Mutating a nanobody against a Ryr domain-containing protein

The target was the ryanodine receptor Ryr domain-containing protein, possibly one domain of it: MNDVAAIAKICHEVNRAYCLSLGDESQPKWEDAPQWQRDSAINGVEFHLNNETTPEQSHENWMKDKVADGWVYGEVKDPEKKTHPCMVPYAQLPLEQRTKDYLFKAVVDSYK

The starting nanobody, numbered sequentially and not by an antibody scheme: EVKLVESGGGLVQPGGSLRLSCAASGRTSRLIVVGWYRQTPGKQRDLVAGISKGGNTDYGDSVKGRFTISRDNTKNTVYLQMNSLKPEDTAVYYCAALPANPPPNEDFDYWGQGTQVTVSS

Predicted structure:
């Protein structure tokens, strides 16, 4: 059996390293991340261990949920206005966003 | 549509207790974390407490040992029991939720309207 929390830590740290390579220092080390952030990563690992979903399919599923909740495209994420910059077709997502999705899935898939 | 409604705020003496409730409606089965944040005028919202779908809890340092977060899944309600209240706990308390399978680096999407807690003599 895979240790889901250990896999989630690797996913988190890979994403943090990628963000750093782009000059984005916003992500805390795993040990300093709040529990909700760690639980979100664990949920993502459990999802990919139990599903054969491509990053494109994951994005489309995420968008379906957002549309159902009244979210639309906007340049800035704003929960009050329900706008999100990623409310675009997968092919239109910035490369760095698609890369984060592929890195997360690649780490999880290596344990399959 | 997911909606979060807070209740239970009010005025209380130092040393007193309050219990906040956050009632969730809509597609709540997809919520993986529900939390409480608080905000004083001119400051950012600070994490007070969070509870995951699996039951893991998290607390801000200033409330550890005094506040307890709990969940009643049959009522789709998350509670914050606040004991030994101090004037520093005076704030608007917001319920917030994170849905399953967010993009990397995603933050909380759903927020309630807030409930005022005032701790003063």
């Amino acid at each position: 059996m895979n240790d889901v929390a250990a896999i989630a830590k690797i996913c988190h740290e890979v994403n943090r390293a990628y963000c750093l390579s782009l000059g984005d220092e916003s992500q805390p080390k795993w040990e300093d991340a709040p529990q909700w952030q760690r639980d979100s990563a664990i949920n993502g690992v459990e999802f990919h261990l139990n599903n054969e979903t491509t990053p494109e399919q994951s994005h489309e599923n995420w968008m379906k949920d957002k549309v159902a909740d009244g979210w639309v495209y906007g340049e800035v994420k704003d929960p009050e206005k329900k706008t999100h910059p990623c409310m675009v077709p997968y092919a239109q997502l910035p490369l760095e966003q698609r890369t984060k999705d592929y890195l997360f899935k690649a780490v999880v898939d290596s344990y399959k | 549509e997911v909606k979060l409604v807070e209740s239970g705020g009010g005025l209380v003496q130092p040393g007193g207790s309050l219990r906040l409730s956050c009632a969730a409606s809509g597609r709540t089965s997809r919520l993986i974390v529900v939390g409480w944040y608080r905000q004083t005028p001119g400051k950012q919202r600070d994490l007070v407490a969070g509870i995951s779908k699996g039951g893991n809890t998290d607390y801000g340092d200033s409330v550890k040992g005094r506040f307890t977060i709990s969940r009643d899944n049959t009522k789709n309600t998350v509670y914050l029991q606040m004991n030994s209240l101090k004037p520093e706990d005076t704030a608007v308390y917001y319920c917030a939720a994170l849905p399953a399978n967010p993009p990397p680096n995603e933050d909380f999407d759903y927020w309630g309207q807030g409930t005022q807690v005032t701790v003063s003599s």

All structures and binding outcomes here were computed predictions, and none was measured in an experiment.

The first step examined Asp58→Asn in the binder's CDR2, and predicted binding was greatly diminished. Asp58 had rested against target Gln35 and hydrogen-bonded to its backbone, whereas the mutant could not be placed reliably on the target. Asparagine is about the same size but neutral, with a donor replacing an acceptor oxygen, so the carboxylate itself probably mattered. The starting design remained the baseline.

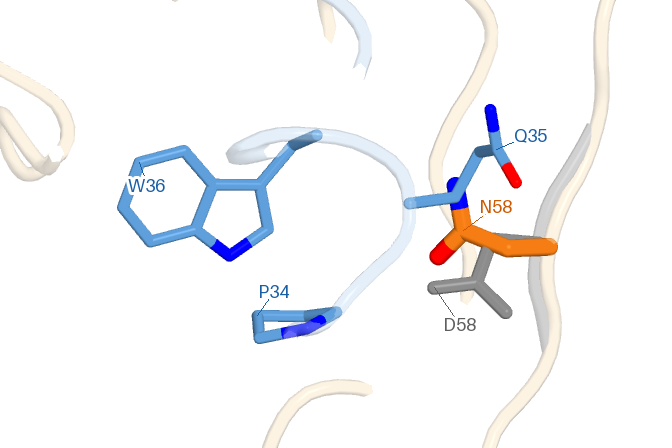
Asp58→Asn laid onto the earlier pose, with the old side chain gray, the new one orange, and target Pro34, Gln35 and Trp36 blue. Here and below, any dashes link polar atoms that lie close in one sampled model; the text follows the consensus of the predictions, so the two can differ.

Asp107→Gln in CDR3, compared with the baseline, was predicted to reduce affinity sharply. Asp107 had hydrogen-bonded to target Lys77 through its backbone, which glutamine could in principle also do, yet no trustworthy pose emerged. That contact did not explain the loss, though a negative charge near the lysine may have been useful.

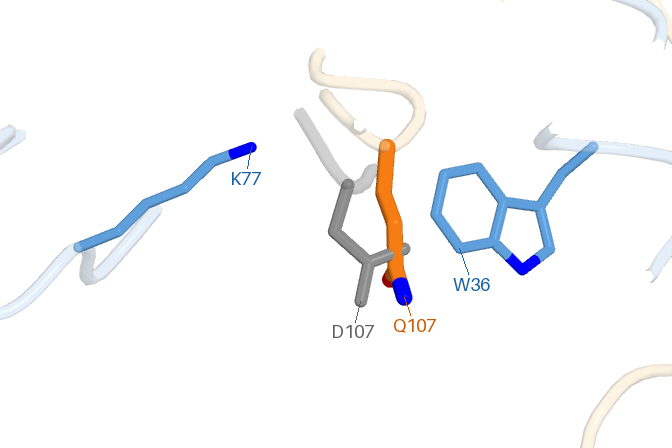
Asp107→Gln with target Trp36 and Lys77.

When the binder carried Tyr110→Lys, its computed affinity fell steeply. This tyrosine at the end of CDR3 had lain against target Asp69 and hydrogen-bonded to it. Lysine might seem a natural partner for an aspartate, but the mutant had no convincing binding mode, suggesting that a flexible cation could not replace the ring and its hydroxyl.

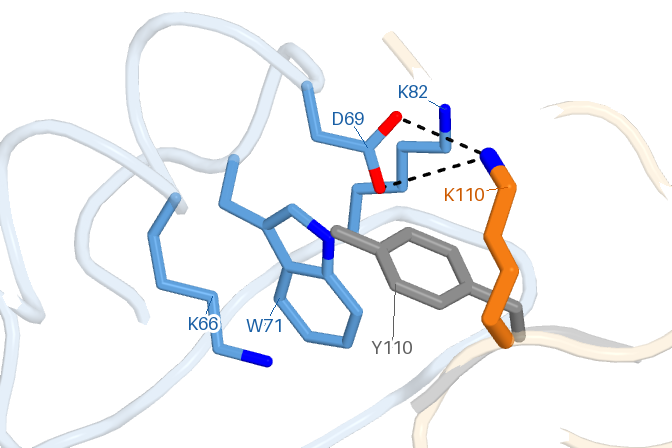
Tyr110→Lys with target Lys66, Asp69, Trp71 and Lys82.

The prediction for Ile32→Leu + Pro104→Ile was that the pair strengthened binding. In CDR1, Leu32 sat against target Ser40 and Asn43 just as isoleucine had. In CDR3, Ile104 kept proline's contact with target Lys100 and also reached target Phe104. Extra hydrophobic contact with that ring was a plausible cause, but neither mutation was tested alone. Both went into the new baseline.

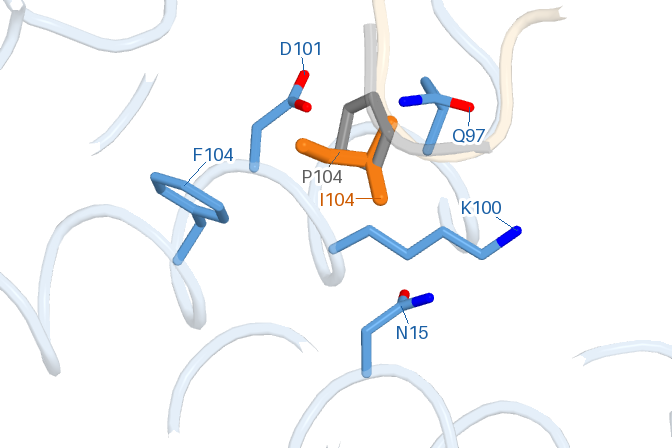
Pro104→Ile with target Gln97, Lys100, Asp101 and Phe104.

With Asp107→Arg in place, the binder was expected to bind far less readily. The modelled complex became unreliable, so the backbone hydrogen bond to target Lys77 could no longer be assigned. Glutamine and arginine both lengthened this side chain and removed its negative charge, and either change could have been unwelcome beside the lysine.

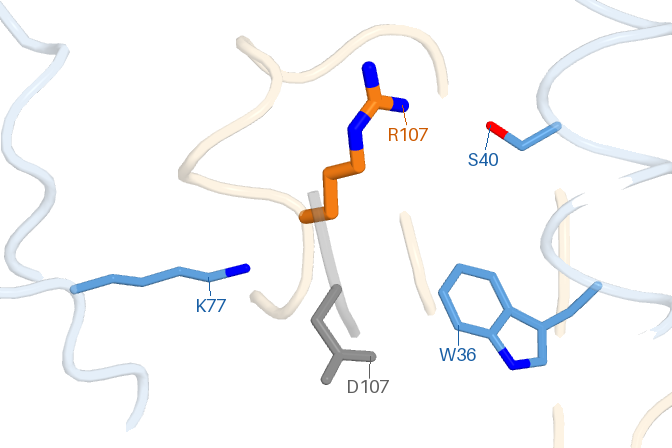
Asp107→Arg laid onto the earlier pose, with target Trp36, Ser40 and Lys77.

The next step examined Arg27→Asn + Asp58→Ala, which greatly diminished modelled binding. Arg27 in CDR1 had formed salt bridges with target Asp65 and Asp69, while Asp58 had held the backbone of target Gln35. Asparagine cannot form a salt bridge, and alanine's side chain cannot hydrogen-bond. Either loss might have sufficed, and there was no dependable pose to inspect.

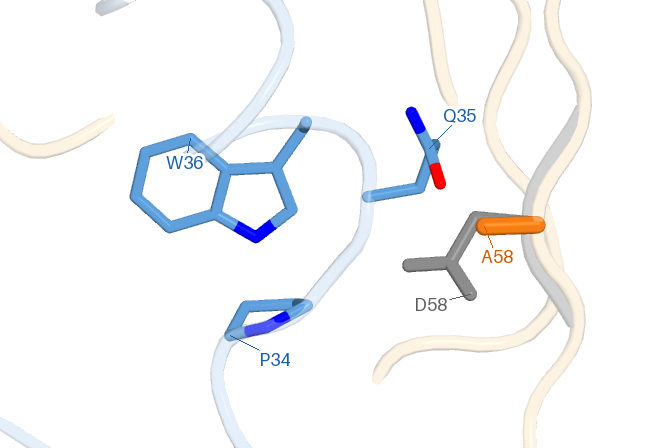
Asp58→Ala laid onto the earlier pose, with target Pro34, Gln35 and Trp36.

Asp58→Asn + Phe108→Trp, set against the baseline, was predicted to reduce affinity severely. Phe108 in CDR3 had leaned on target Trp36, next to the Gln35 held by binder Asp58, and the double mutant found no credible position on the target. Since Asp58→Asn had already been very damaging alone, this said little about whether the larger ring was tolerated.

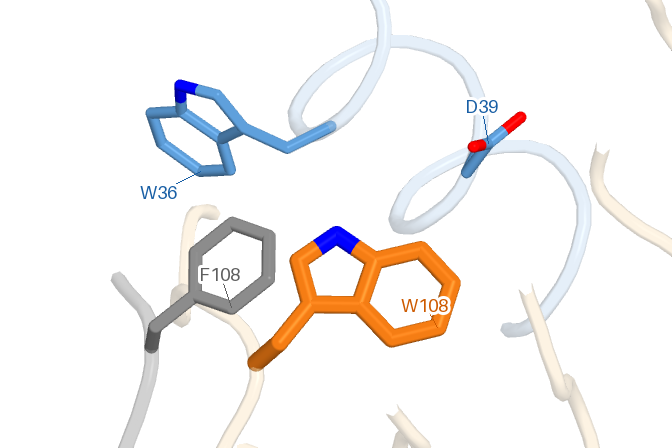
Phe108→Trp with target Trp36 and Asp39.

Once the binder carried Asn101→Pro + Phe108→Asn, its expected affinity fell a long way. Asn101 in CDR3 had touched target Phe47 and made a backbone hydrogen bond to target Asn43. Proline removes the backbone NH and restricts the loop, while asparagine at 108 takes away the ring that met target Trp36. The pose was too uncertain to read, and the effects could not be separated.

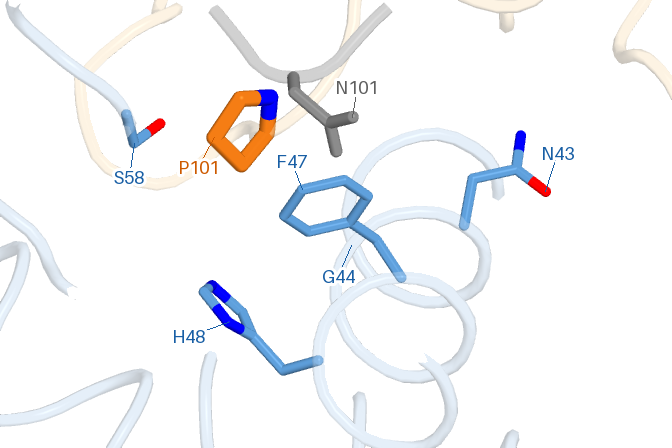
Asn101→Pro with target Asn43, Gly44 and Phe47.

For Phe108→Met alone, the forecast was much weaker binding. Methionine is hydrophobic, but it is flexible and lacks the flat face that phenylalanine had offered target Trp36. No well-defined complex resulted, which suggested that a greasy side chain was not enough here.

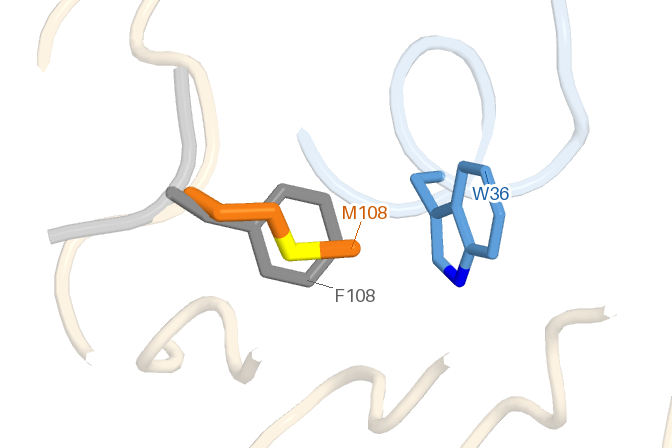
Phe108→Met with target Trp36.

Given Glu106→Arg, the binder was predicted to engage the target far less readily. Glu106 in CDR3 had nestled against target Lys77 and His84, with a salt bridge to the former and a hydrogen bond to the latter. The mutant could not be positioned with any certainty. Most likely, a longer, positive side chain turned attraction to the lysine into repulsion.

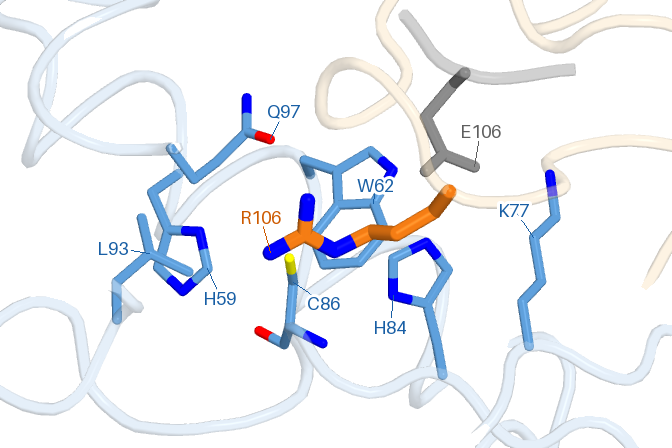
Glu106→Arg laid onto the earlier pose, with target residues including Trp62, Lys77 and His84.

Phe108→Leu was examined next, and computed binding was greatly diminished. Where phenylalanine had met target Trp36, leucine gave no reliable arrangement at all. With both a branched and an unbranched hydrophobic replacement faring badly, the simplest inference was that the tryptophan favored an aromatic partner.

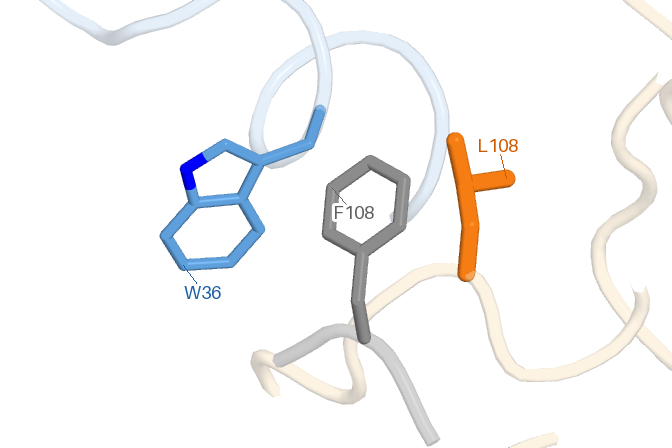
Phe108→Leu with target Trp36.

Tyr110→Gln, compared with the baseline, was predicted to reduce affinity. Glutamine only grazed target Asp69, losing the tyrosine's hydrogen bond and close fit, and the binder shifted. Binder Val33 moved from target Trp36 to Asn43, and binder Ser52 switched its hydrogen bond from target Asp39 to Glu46. Binder Leu32 left target Ser40, while binder Leu47 met target Gln35. The new contacts apparently did not repay the losses.

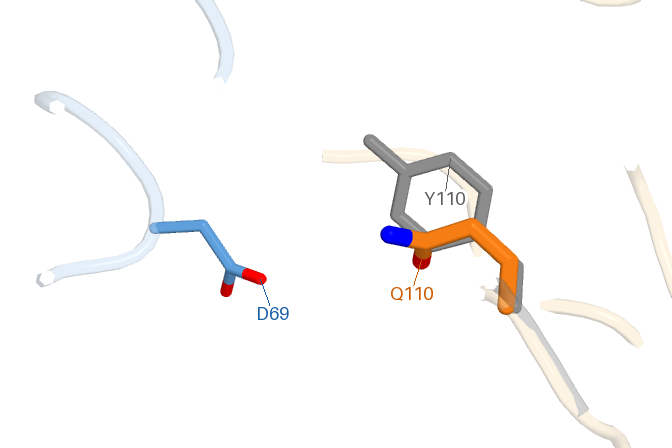
Tyr110→Gln with target Asp69, the old binder laid onto the new pose.

When the binder carried Val33→Leu in CDR1, its modelled affinity fell. Valine had touched target Trp36, but the longer leucine lay against target Asp39 and Asn43 instead. Binder Ser52 lost its hold on Asp39, binder Leu32 left target Ser40, and binder Asp58 came close to the like-charged Asp39. The extra bulk seemed to disturb this patch, even though binder Leu47 reached target Gln35 and binder Asn56 hydrogen-bonded to target Glu46.

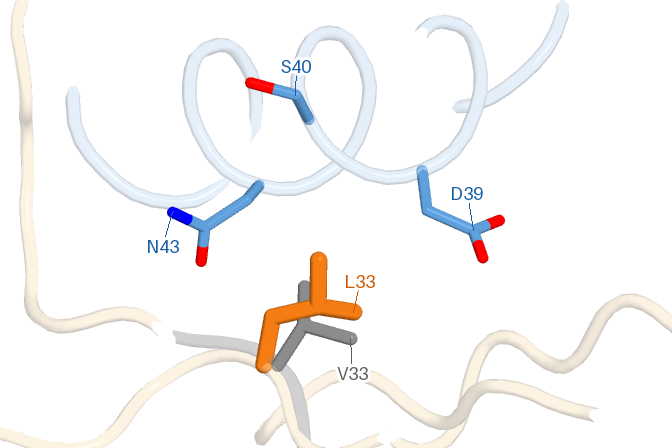
Val33→Leu with target Asp39, Ser40 and Asn43, the old binder laid onto the new pose.

The expectation for Tyr110→Asn was weaker binding. The short amide lost target Asp69 and made no consistent contact of its own. The binder shifted with the same exchanges seen for glutamine, including the loss of Val33 from target Trp36. Taken with lysine and glutamine, this suggested that tyrosine's rigid reach to Asp69 helped hold the whole binder in register.

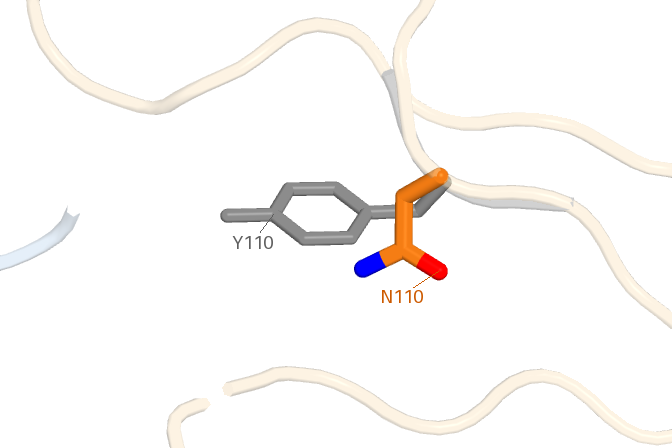
Tyr110→Asn, the old binder laid onto the new pose, with no target residue near enough to draw.

With Ala100→Leu, the binder was predicted to bind the target more readily. This CDR3 residue only brushed target Asn43 both before and after, so the contacts did not explain the gain. Leu100 joined Leu32 and Ile104 in the baseline.

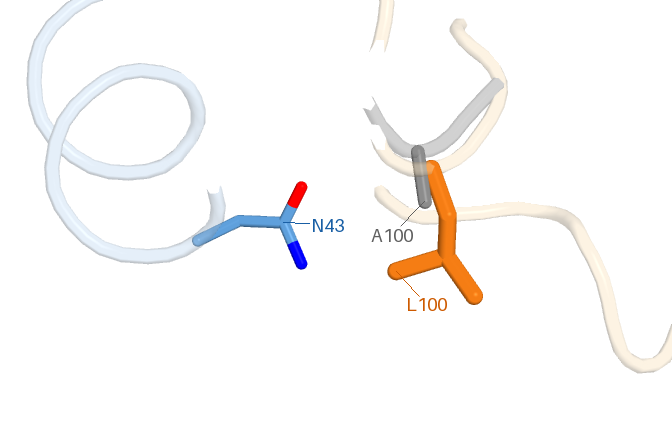
Ala100→Leu with target Asn43.

The following step examined Glu106→Asp, and predicted binding was greatly enhanced. Aspartate kept the salt bridge to target Lys77 and the hydrogen bond to target His84, fitting closely against both. Binder Asp107 gained its own salt bridge to Lys77, and the backbone of binder Ile104 hydrogen-bonded to target Gln97. Binder Asn101 now bonded to target Asn43 through its side chain instead of its backbone. Keeping the charge on a side chain one methylene shorter probably let the loop settle more snugly. The mutation was carried forward.

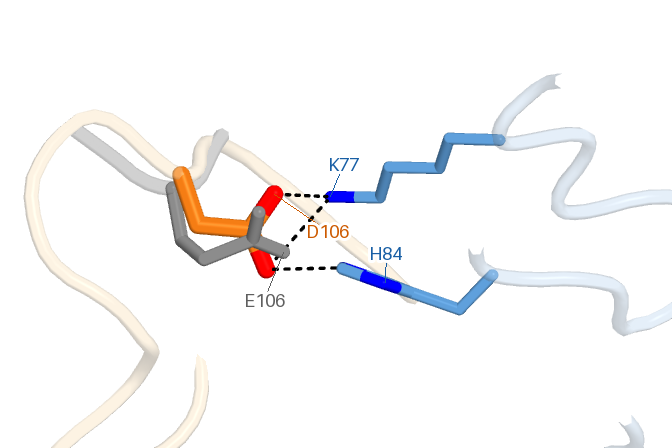
Glu106→Asp with target Lys77 and His84.

Thr57→Asn in CDR2, compared with that baseline, was predicted to leave affinity about the same. Threonine had only skimmed target Gln35, and asparagine made no lasting contact, so there was presumably little to lose. The baseline kept Thr57.

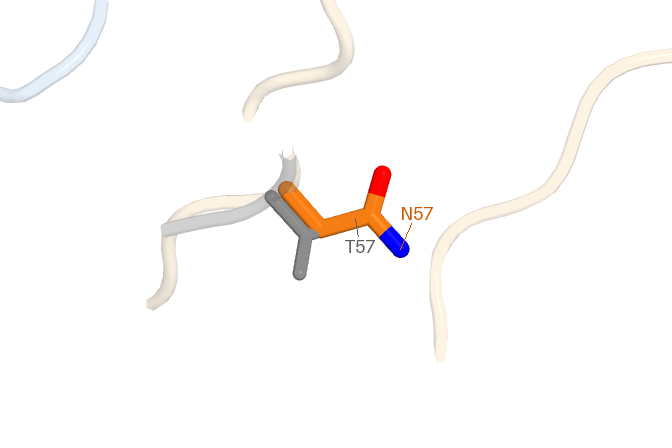
Thr57→Asn, with no target residue near enough to draw.

The best design overall carried Ile32→Leu + Ala100→Leu + Pro104→Ile + Glu106→Asp. It had a confidently modelled interface and was predicted to bind far better than the start.

Its sequence was: EVKLVESGGGLVQPGGSLRLSCAASGRTSRLLVVGWYRQTPGKQRDLVAGISKGGNTDYGDSVKGRFTISRDNTKNTVYLQMNSLKPEDTAVYYCAALPLNPPINDDFDYWGQGTQVTVSS

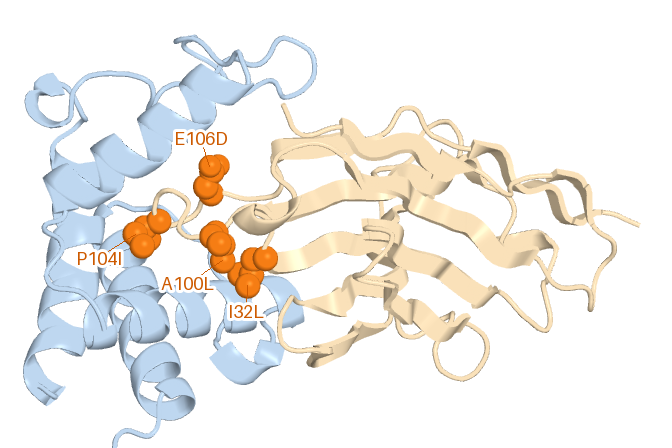
The whole final complex, with the target pale blue, the binder pale orange and the side chains that differ from the start as orange spheres.

Taken together, the predictions favored an interface carried mainly by an acidic CDR3. Around target Lys77, that meant aspartate at binder positions 106 and 107, with the shorter acid preferred to glutamate at 106. They also favored phenylalanine at 108 and a compact valine at 33 against target Trp36, tyrosine at 110 against target Asp69, and aspartate at 58 beside the backbone of target Gln35. Leucine at 32 and isoleucine at 104 were favored as a pair, and leucine at 100 for no evident reason. The final model also had salt bridges from binder Arg27 and Arg30 to target Asp69 and Asp65 respectively, and from binder Asp109 to target Lys66 and Lys77, although no step isolated their value.

The predictions argued against arginine at binder position 106 or 107, an amide in place of the acid at 58 or 107, leucine at 33, and giving up the aromatic ring at 108 or 110. They favored keeping those charges and rings and refining the fit around them.